# Interface substitutions in a nanobody against an Asaia TonB-dependent receptor protein

The target was a TonB-dependent receptor domain-containing protein from *Asaia*.

Target sequence: MWGADLKMSHDFGFATIKSISAFETEHVGEYTDQDGTLWATGDNYRNIVANSFSQELRLESRKKKPLEWVVGAYYDRVRMTQQSFFDFTDYVPTRGYLQETSFGQYEQTFSQFAHLSYKLPYRVTLIGGLTHEADDRQLLNLRTVQFGRRNLQFQSTGSNMNQFASTLGVQFQATQDLMTYFKISRSMKPGA

Starting nanobody, numbered sequentially along the chain: QVQLVESGGGLAQAGGSLRLSCAASGRTIDSLVMAWFRQPPGKEREFVAAGSFLVELYYYADSVKGRFTISRDNAKNTVYLQMNSLKPEDTAVYYCAAGEPGRDLGEENFDYWGQGTQVTVSS

The predicted pose of the binder on its target:
């Protein structure tokens, strides 16, 4: 596994923009030996390659002001390719049997968020938050090869999900030793 | 300016439980991403868990999923890490950290750190 990231920021005075880009790649090999029979059974091995990319952009207010806020957006994409091999070559009276199955998986996430804190007179602070997350997952390009001959089958299936969450809160610092806090929150998953 | 003070560390047996606390001052924890990191003996500090409590988003390292739970008490402005089914490899100094909301949970995105609390899990 390896990856790289790039982080940049710039202060405009009234706010700071931050950009975070990241890439990762991972290669995983797995091998399963199915022993325990008079006739040797198939071995299974998998080769998995996963690549991911993410991008976050944030805009942050100045600190130490009555109004502090941050808004941001986030995107990531994960693409996985898997090949599975089933090796049944140890069967006596047969020539054996080799099967290769391959597919791709694609997952994409997009989200936005906003947080706000506003200090008011009389030791009151207003606090608000919003987030949306959309996730889309696809399984693509299934292929099967048997006995060294190509059997091409294409299958595609997918799902998506959305989630919204919001919160509004009020903090009151009644004394140095007593703080009260009330909030209302709503979370919603309209697509499933 | 945010100050973080951890507590609740100590010695536990394998399979046992501990609850860590992180008291925050200066800003409500709802305006921050709050996180726990740990540094095992002789290893680099690693991410454990994080929460964006205002919008109820939670993140866990794969090694602790299902065993550790991050939570909070807004009235005390305190974040907790409930650690169950402890293993000897959970032995580390645990740090509370806070940063601006976002989804990058790398150490460099957390501006405020506590002093750490030692957790030791014996076999």

All structures and outcomes described here were computed predictions, not measurements, and may not reflect real binding.

## Contacts across the CDR loops

The first variant combined R27K, D30Y and D104E. In CDR1, Arg27 had grazed target Glu68, while Asp30 had packed and hydrogen-bonded against target Tyr181 and formed a salt bridge with Lys183. In CDR3, Asp104 had paired with target Lys7, rested on Ile20 and made a backbone hydrogen bond to target Glu56. The variant was predicted to bind far more loosely than the starting design, which remained the template for further substitutions. It could not be placed reliably on the target, although losing the charge at position 30 may have contributed.

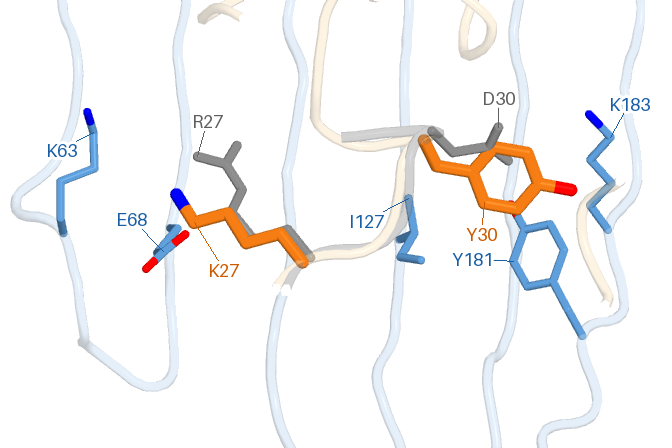
D30Y and R27K overlaid on the template's pose near target Glu68, Tyr181 and Lys183, with old side chains gray, new ones orange and target residues blue. In every panel, a dashed line is a polar contact in that particular model; the text counts only contacts that most of the models share.

The next variant paired L54F with D104E, again altering the partner of target Lys7. Leu54, in CDR2, had lain across target His115, Ile127, Gly128, Gly129 and Thr167, with a backbone hydrogen bond to the last. There was reason to expect much weaker binding. No dependable pose emerged, and either substitution could have been responsible.

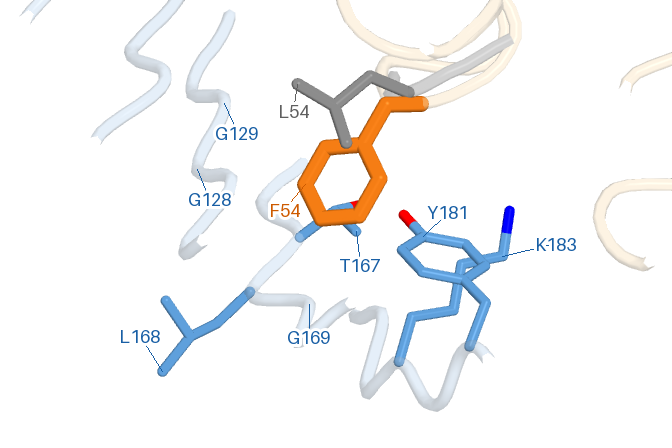
L54F overlaid on the template's pose beside target Gly128, Gly129 and Thr167.

E100Y, P101V and D104R were introduced together in CDR3. Glu100 and Asp104 had formed salt bridges with target Lys63 and Lys7, respectively, and Pro101 had rested against target Val70 and His115. The prediction flagged a loss of affinity. The new contacts were uncertain, but removing acidic partners from both lysines, and placing an arginine near one, was plausibly unfavorable.

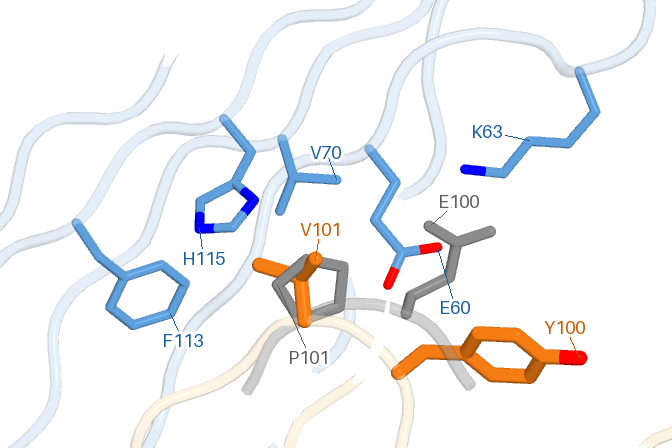
P101V and E100Y with target Lys63, Val70 and His115.

L54F was then combined with R103Q. Leu54 had covered the target strand at Gly128 and Gly129, while Arg103 had packed against target Tyr74, paired with Glu133 and made a backbone hydrogen bond to target Glu56. This variant was modelled as a far weaker binder than the template. Its position was unresolved, leaving both the bulkier ring and the lost charge as possible causes.

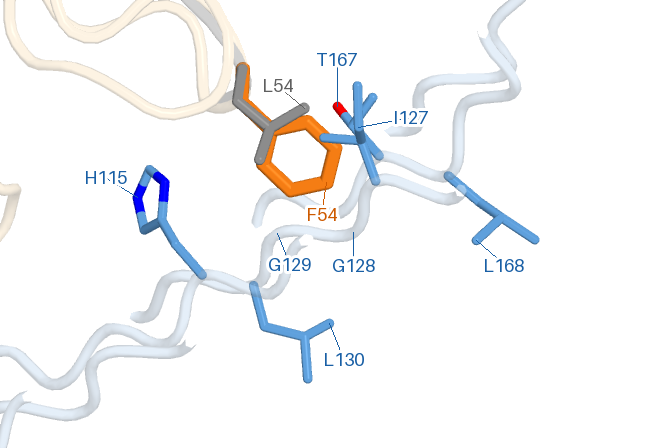
L54F superimposed on the template's pose near target His115, Ile127 and Thr167.

## The surface around target His115

L54Q changed only the leucine lying between target His115 and Thr167. With it installed, the nanobody was expected to be a greatly inferior binder. No reliable arrangement was obtained. Glycines leave the face of a strand exposed, and a nonpolar side chain probably covered target Gly128 and Gly129 better than an amide that needs hydrogen-bond partners.

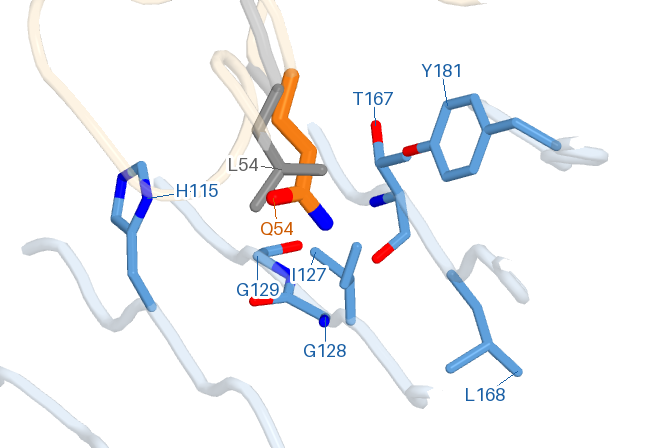
L54Q overlaid on the template's pose with target His115, Gly128, Gly129 and Thr167.

F53T and P101A replaced Phe53, which had only brushed target Lys183, and the proline against target Val70 and His115. Together they gave a computed affinity that was severely compromised. Without a trustworthy pose, the contacts offered no explanation, although either substitution might have altered the shape of its loop.

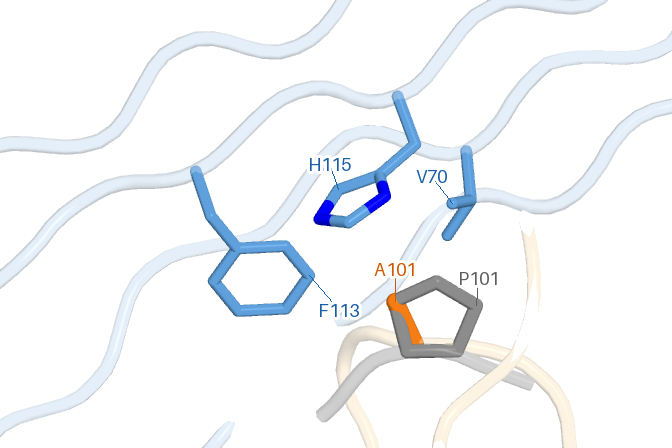
P101A superimposed on the template's pose beside target Val70, Phe113 and His115.

G102D added a side chain where the binder's glycine had lightly touched target Glu56, Arg58 and Phe113. Binding was predicted to be looser than that of the template. The variant's placement was uncertain, but the carboxylate may have been repelled by target Glu56 and Glu60 despite the nearby arginine.

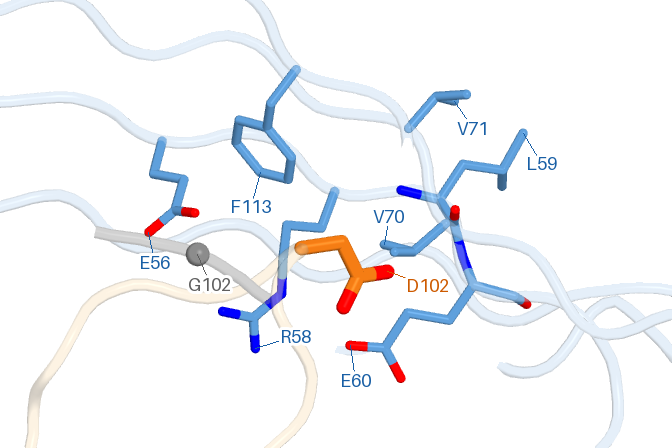
G102D overlaid on the template's pose among target Glu56, Arg58, Glu60 and Phe113.

P101A was next paired with N109S. Pro101 had contacted target Val70 and His115, whereas Asn109 had only skimmed target Lys7 and Arg58. There was reason to expect stronger binding, and this variant became the template. Ala101 retained the contact with His115, and Ser109 lay at the fringe of target Ile20 and Arg58. Elsewhere, binder Leu57 gained packing on target Thr131 and binder Tyr59 a hydrogen bond to target Glu133, while CDR1 lost contacts with target Ile127 and Tyr181. The gain may have reflected this redistribution and could not be assigned to either substitution. It did suggest that F53T had contributed to the earlier loss with P101A.

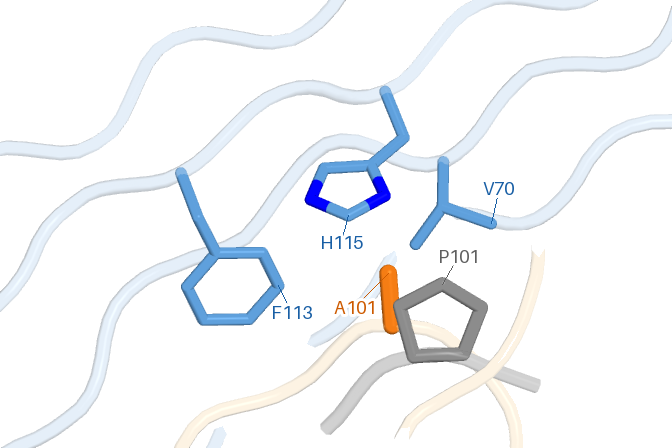
P101A with target Val70, Phe113 and His115.

## The target strand from Ile127 to Thr131

On this template, D30E lengthened the acidic partner of target Lys183, and V55T altered the valine resting on target Gly129. The pair was flagged for a predicted affinity loss. Both contacts persisted, so they did not explain the result. A hydroxyl in place of a methyl group, or a more flexible acidic side chain, may have carried a cost.

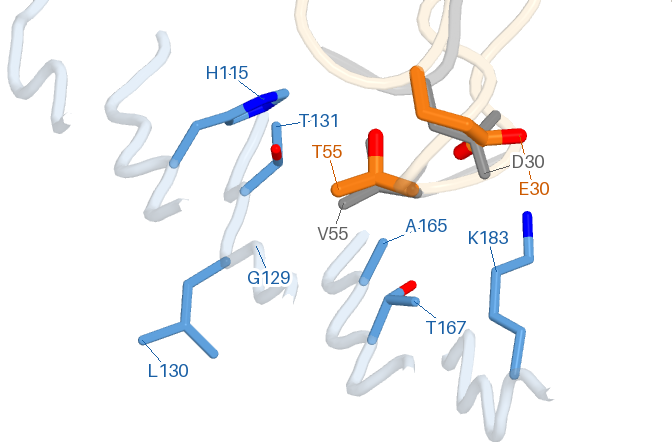
V55T and D30E with target Gly129, Thr131 and Lys183.

L54V shortened the leucine that spanned target His115, Ile127 to Gly129, and Thr167. The variant was modelled as a much weaker binder than the template and had no dependable pose. Since valine is also nonpolar, hydrophobicity alone seemed insufficient. Taken with the glutamine and phenylalanine variants, the result suggested that the site required leucine's particular reach and shape.

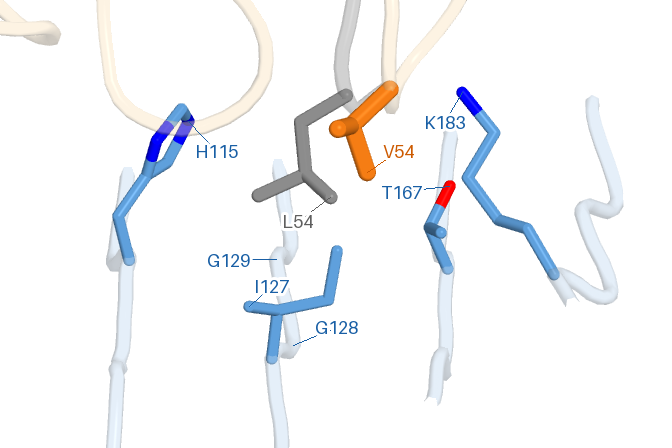
L54V overlaid on the template's pose near target His115, Gly128, Gly129 and Thr167.

S52D, V55F and G102S were made together. Ser52 had grazed target His115, Val55 had packed against target Gly129, and Gly102 had sat loosely beside target Glu56, Arg58 and Phe113. With these installed, the nanobody was expected to be a superior binder, and it became the template. Asp52 hydrogen-bonded to His115, Phe55 spread over target His115, Gly129, Leu130 and Thr131, and Ser102 hydrogen-bonded to target Glu56 and Arg58. The contacts recently gained by binder Leu57 and Tyr59 were lost. The ring probably suited the flat strand, while a hydroxyl, which both donates and accepts hydrogen bonds, could serve oppositely charged neighbors. The individual contributions were not separated.

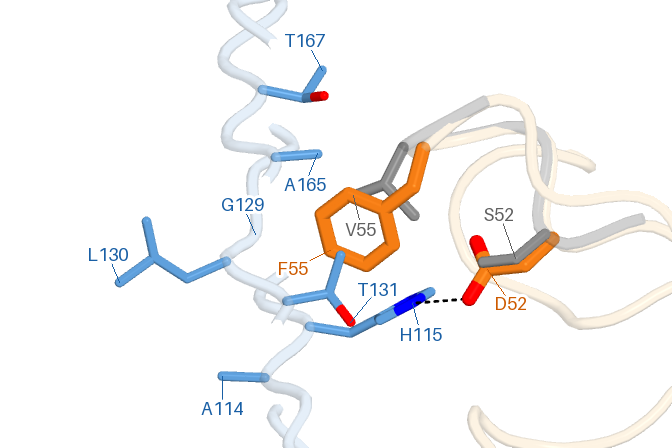
V55F and S52D with target His115, Gly129, Leu130 and Thr131.

## CDR3 beside target Val70 and Glu56

A101P restored the original proline where the alanine now touched target Val70, Phe113 and His115. It gave an improved computed affinity and was carried forward in the template. Pro101 packed against Val70 and His115 without adding a partner, so the benefit may have come from stiffening the loop. This also pointed to N109S as the source of the earlier gain, although the surrounding sequence had since changed.

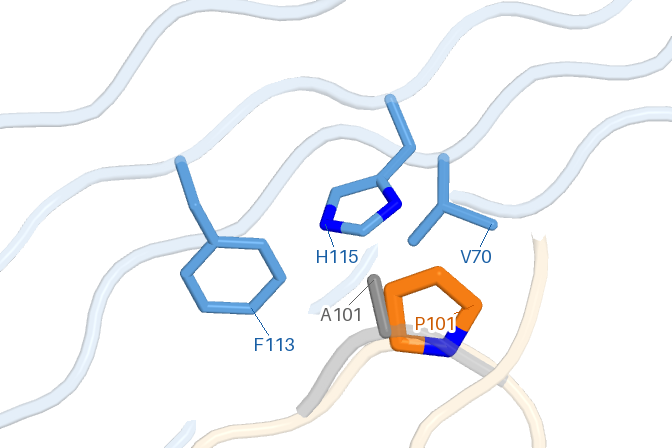
A101P beside target Val70, Phe113 and His115.

P101F and D104A replaced that proline and the aspartate that rested on target Ile20 and made a backbone hydrogen bond to target Glu56. Binding was predicted to be far looser than that of the template. Phe101 met target Phe113 instead of Val70 and His115, while Ala104 kept the backbone bond but exchanged Ile20 for packing on target Glu56 and Tyr74. The hydrogen bonds from binder Thr28 to target Gln171 and from binder Asp52 to target His115 also disappeared. Although other contacts formed, the disturbance appeared to have spread well beyond CDR3.

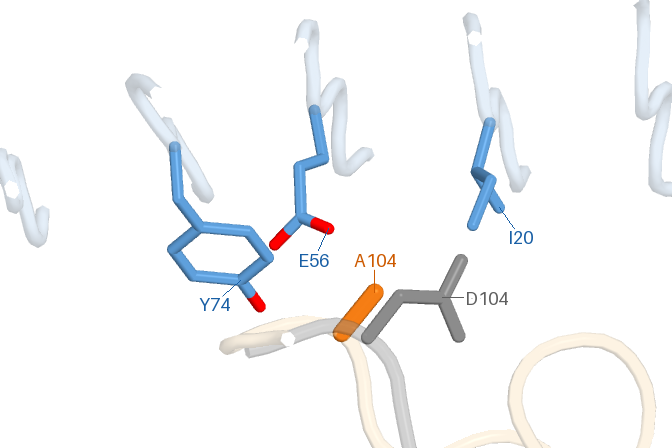
D104A with target Ile20, Glu56 and Tyr74.

## CDR2 across target His115 and Thr131

D52P and L57F altered the aspartate bonded to target His115 and a leucine that now only brushed target Thr131. There was reason to expect much weaker binding. Phe57 reached target Gln163 and Ala165, but Pro52 made no stable contact, the nanobody shifted, and its Leu54 left target Gly128. Proline could not reproduce the aspartate's hydrogen bond and may have distorted CDR2, though the new ring could also have driven the shift.

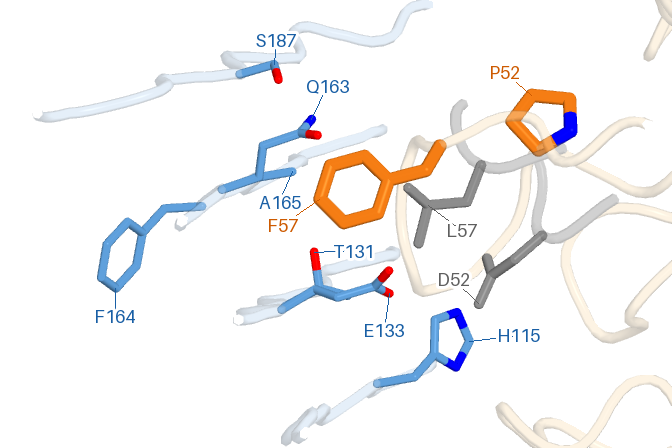
L57F and D52P with target His115, Thr131, Gln163 and Ala165.

Another variant combined F55V, S102G and S109D. Phe55 had covered target His115, Gly129 to Thr131, and Ala165; Ser102 had bridged target Glu56 and Arg58; and Ser109 had skimmed target Ile20. The prediction flagged a large affinity loss. In a shifted pose, Val55 gained target Phe113 but lost Leu130 and Ala165, Gly102 made only glancing contacts, and Asp109 had no steady partner. Binder Leu54 also lost its backbone bond to target Thr167. These changes were consistent with a role for the ring and the hydroxyl, without isolating either.

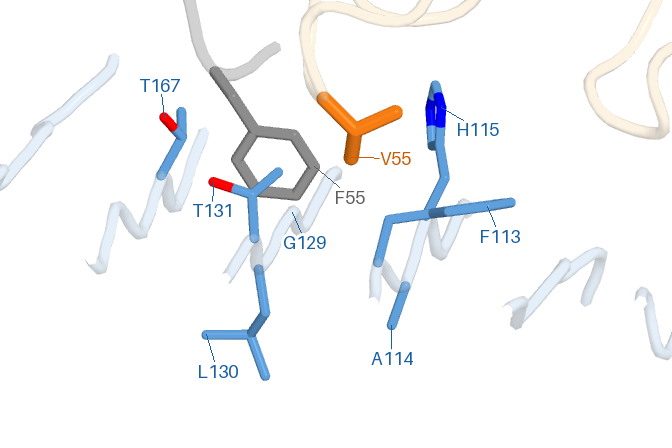
F55V with target Phe113, His115, Gly129, Leu130 and Thr131.

F55Y added a hydroxyl to the ring lying on target His115, Gly129 to Thr131, and Ala165. This variant was modelled as a far weaker binder than the template. Tyr55 kept the packing except at Ala165 and hydrogen-bonded to the backbone of target Ala114 and Leu130. Those bonds may not have repaid the cost of removing the hydroxyl from water and fitting it against the strands.

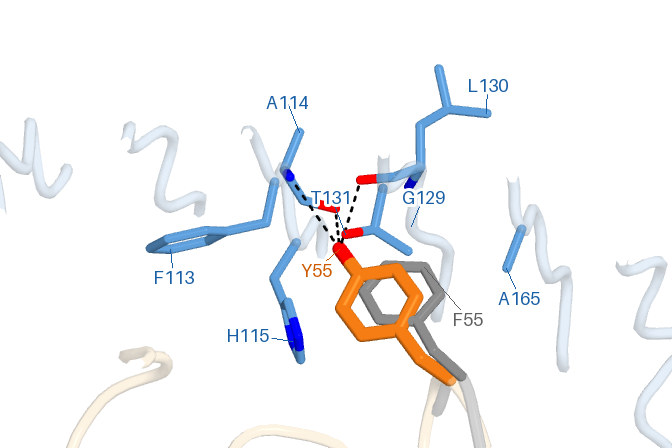
F55Y with target Ala114, His115, Leu130 and Ala165.

## The interface as a whole

The best design was the template obtained with A101P, which differed from the start by S52D, V55F, G102S and N109S. It was predicted to bind far better than the starting nanobody, with moderate confidence in the modelled interface.

Final sequence: QVQLVESGGGLAQAGGSLRLSCAASGRTIDSLVMAWFRQPPGKEREFVAAGDFLFELYYYADSVKGRFTISRDNAKNTVYLQMNSLKPEDTAVYYCAAGEPSRDLGEESFDYWGQGTQVTVSS

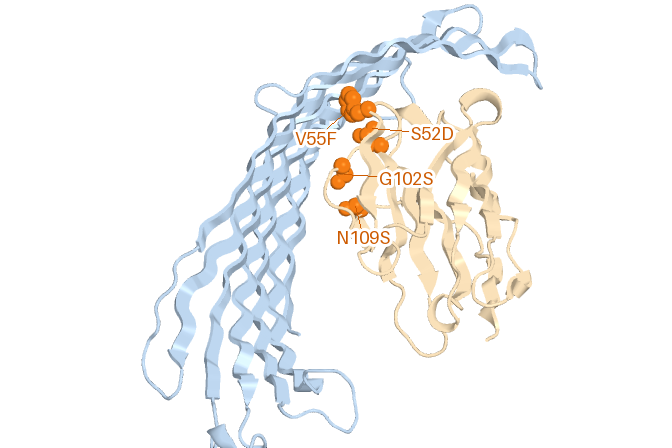
The whole final complex, with the target pale blue, the binder pale orange and the side chains that differ from the start as orange spheres.

The predictions favored a CDR2 that laid closely fitting nonpolar side chains over the target surface formed by His115, Gly128 to Thr131, and Thr167. The clearest preferences, supported by single substitutions, were for leucine at binder position 54, phenylalanine over tyrosine at 55, and proline over alanine at 101, where CDR3 met target Val70 and His115.

Around this core, the favored design used short polar side chains: Asp52 against target His115, Ser102 between target Glu56 and Arg58, and Ser109 at the periphery, each supported only in combination. It also kept salt bridges from binder Asp30 and Glu56 to target Lys183 and from binder Glu100 to target Lys63, while binder Arg103 and Asp104 held CDR3 against target Glu56 through backbone hydrogen bonds.

The predictions argued against a shorter or polar residue at binder position 54, a hydroxyl on the ring at 55, and an aspartate at 102. Variants carrying Phe54, Pro52 or a replacement for Asp104 also fared poorly, though always alongside other substitutions. Overall, new hydrogen bonds were favored when they reached polar target side chains and left the binder's nonpolar core intact.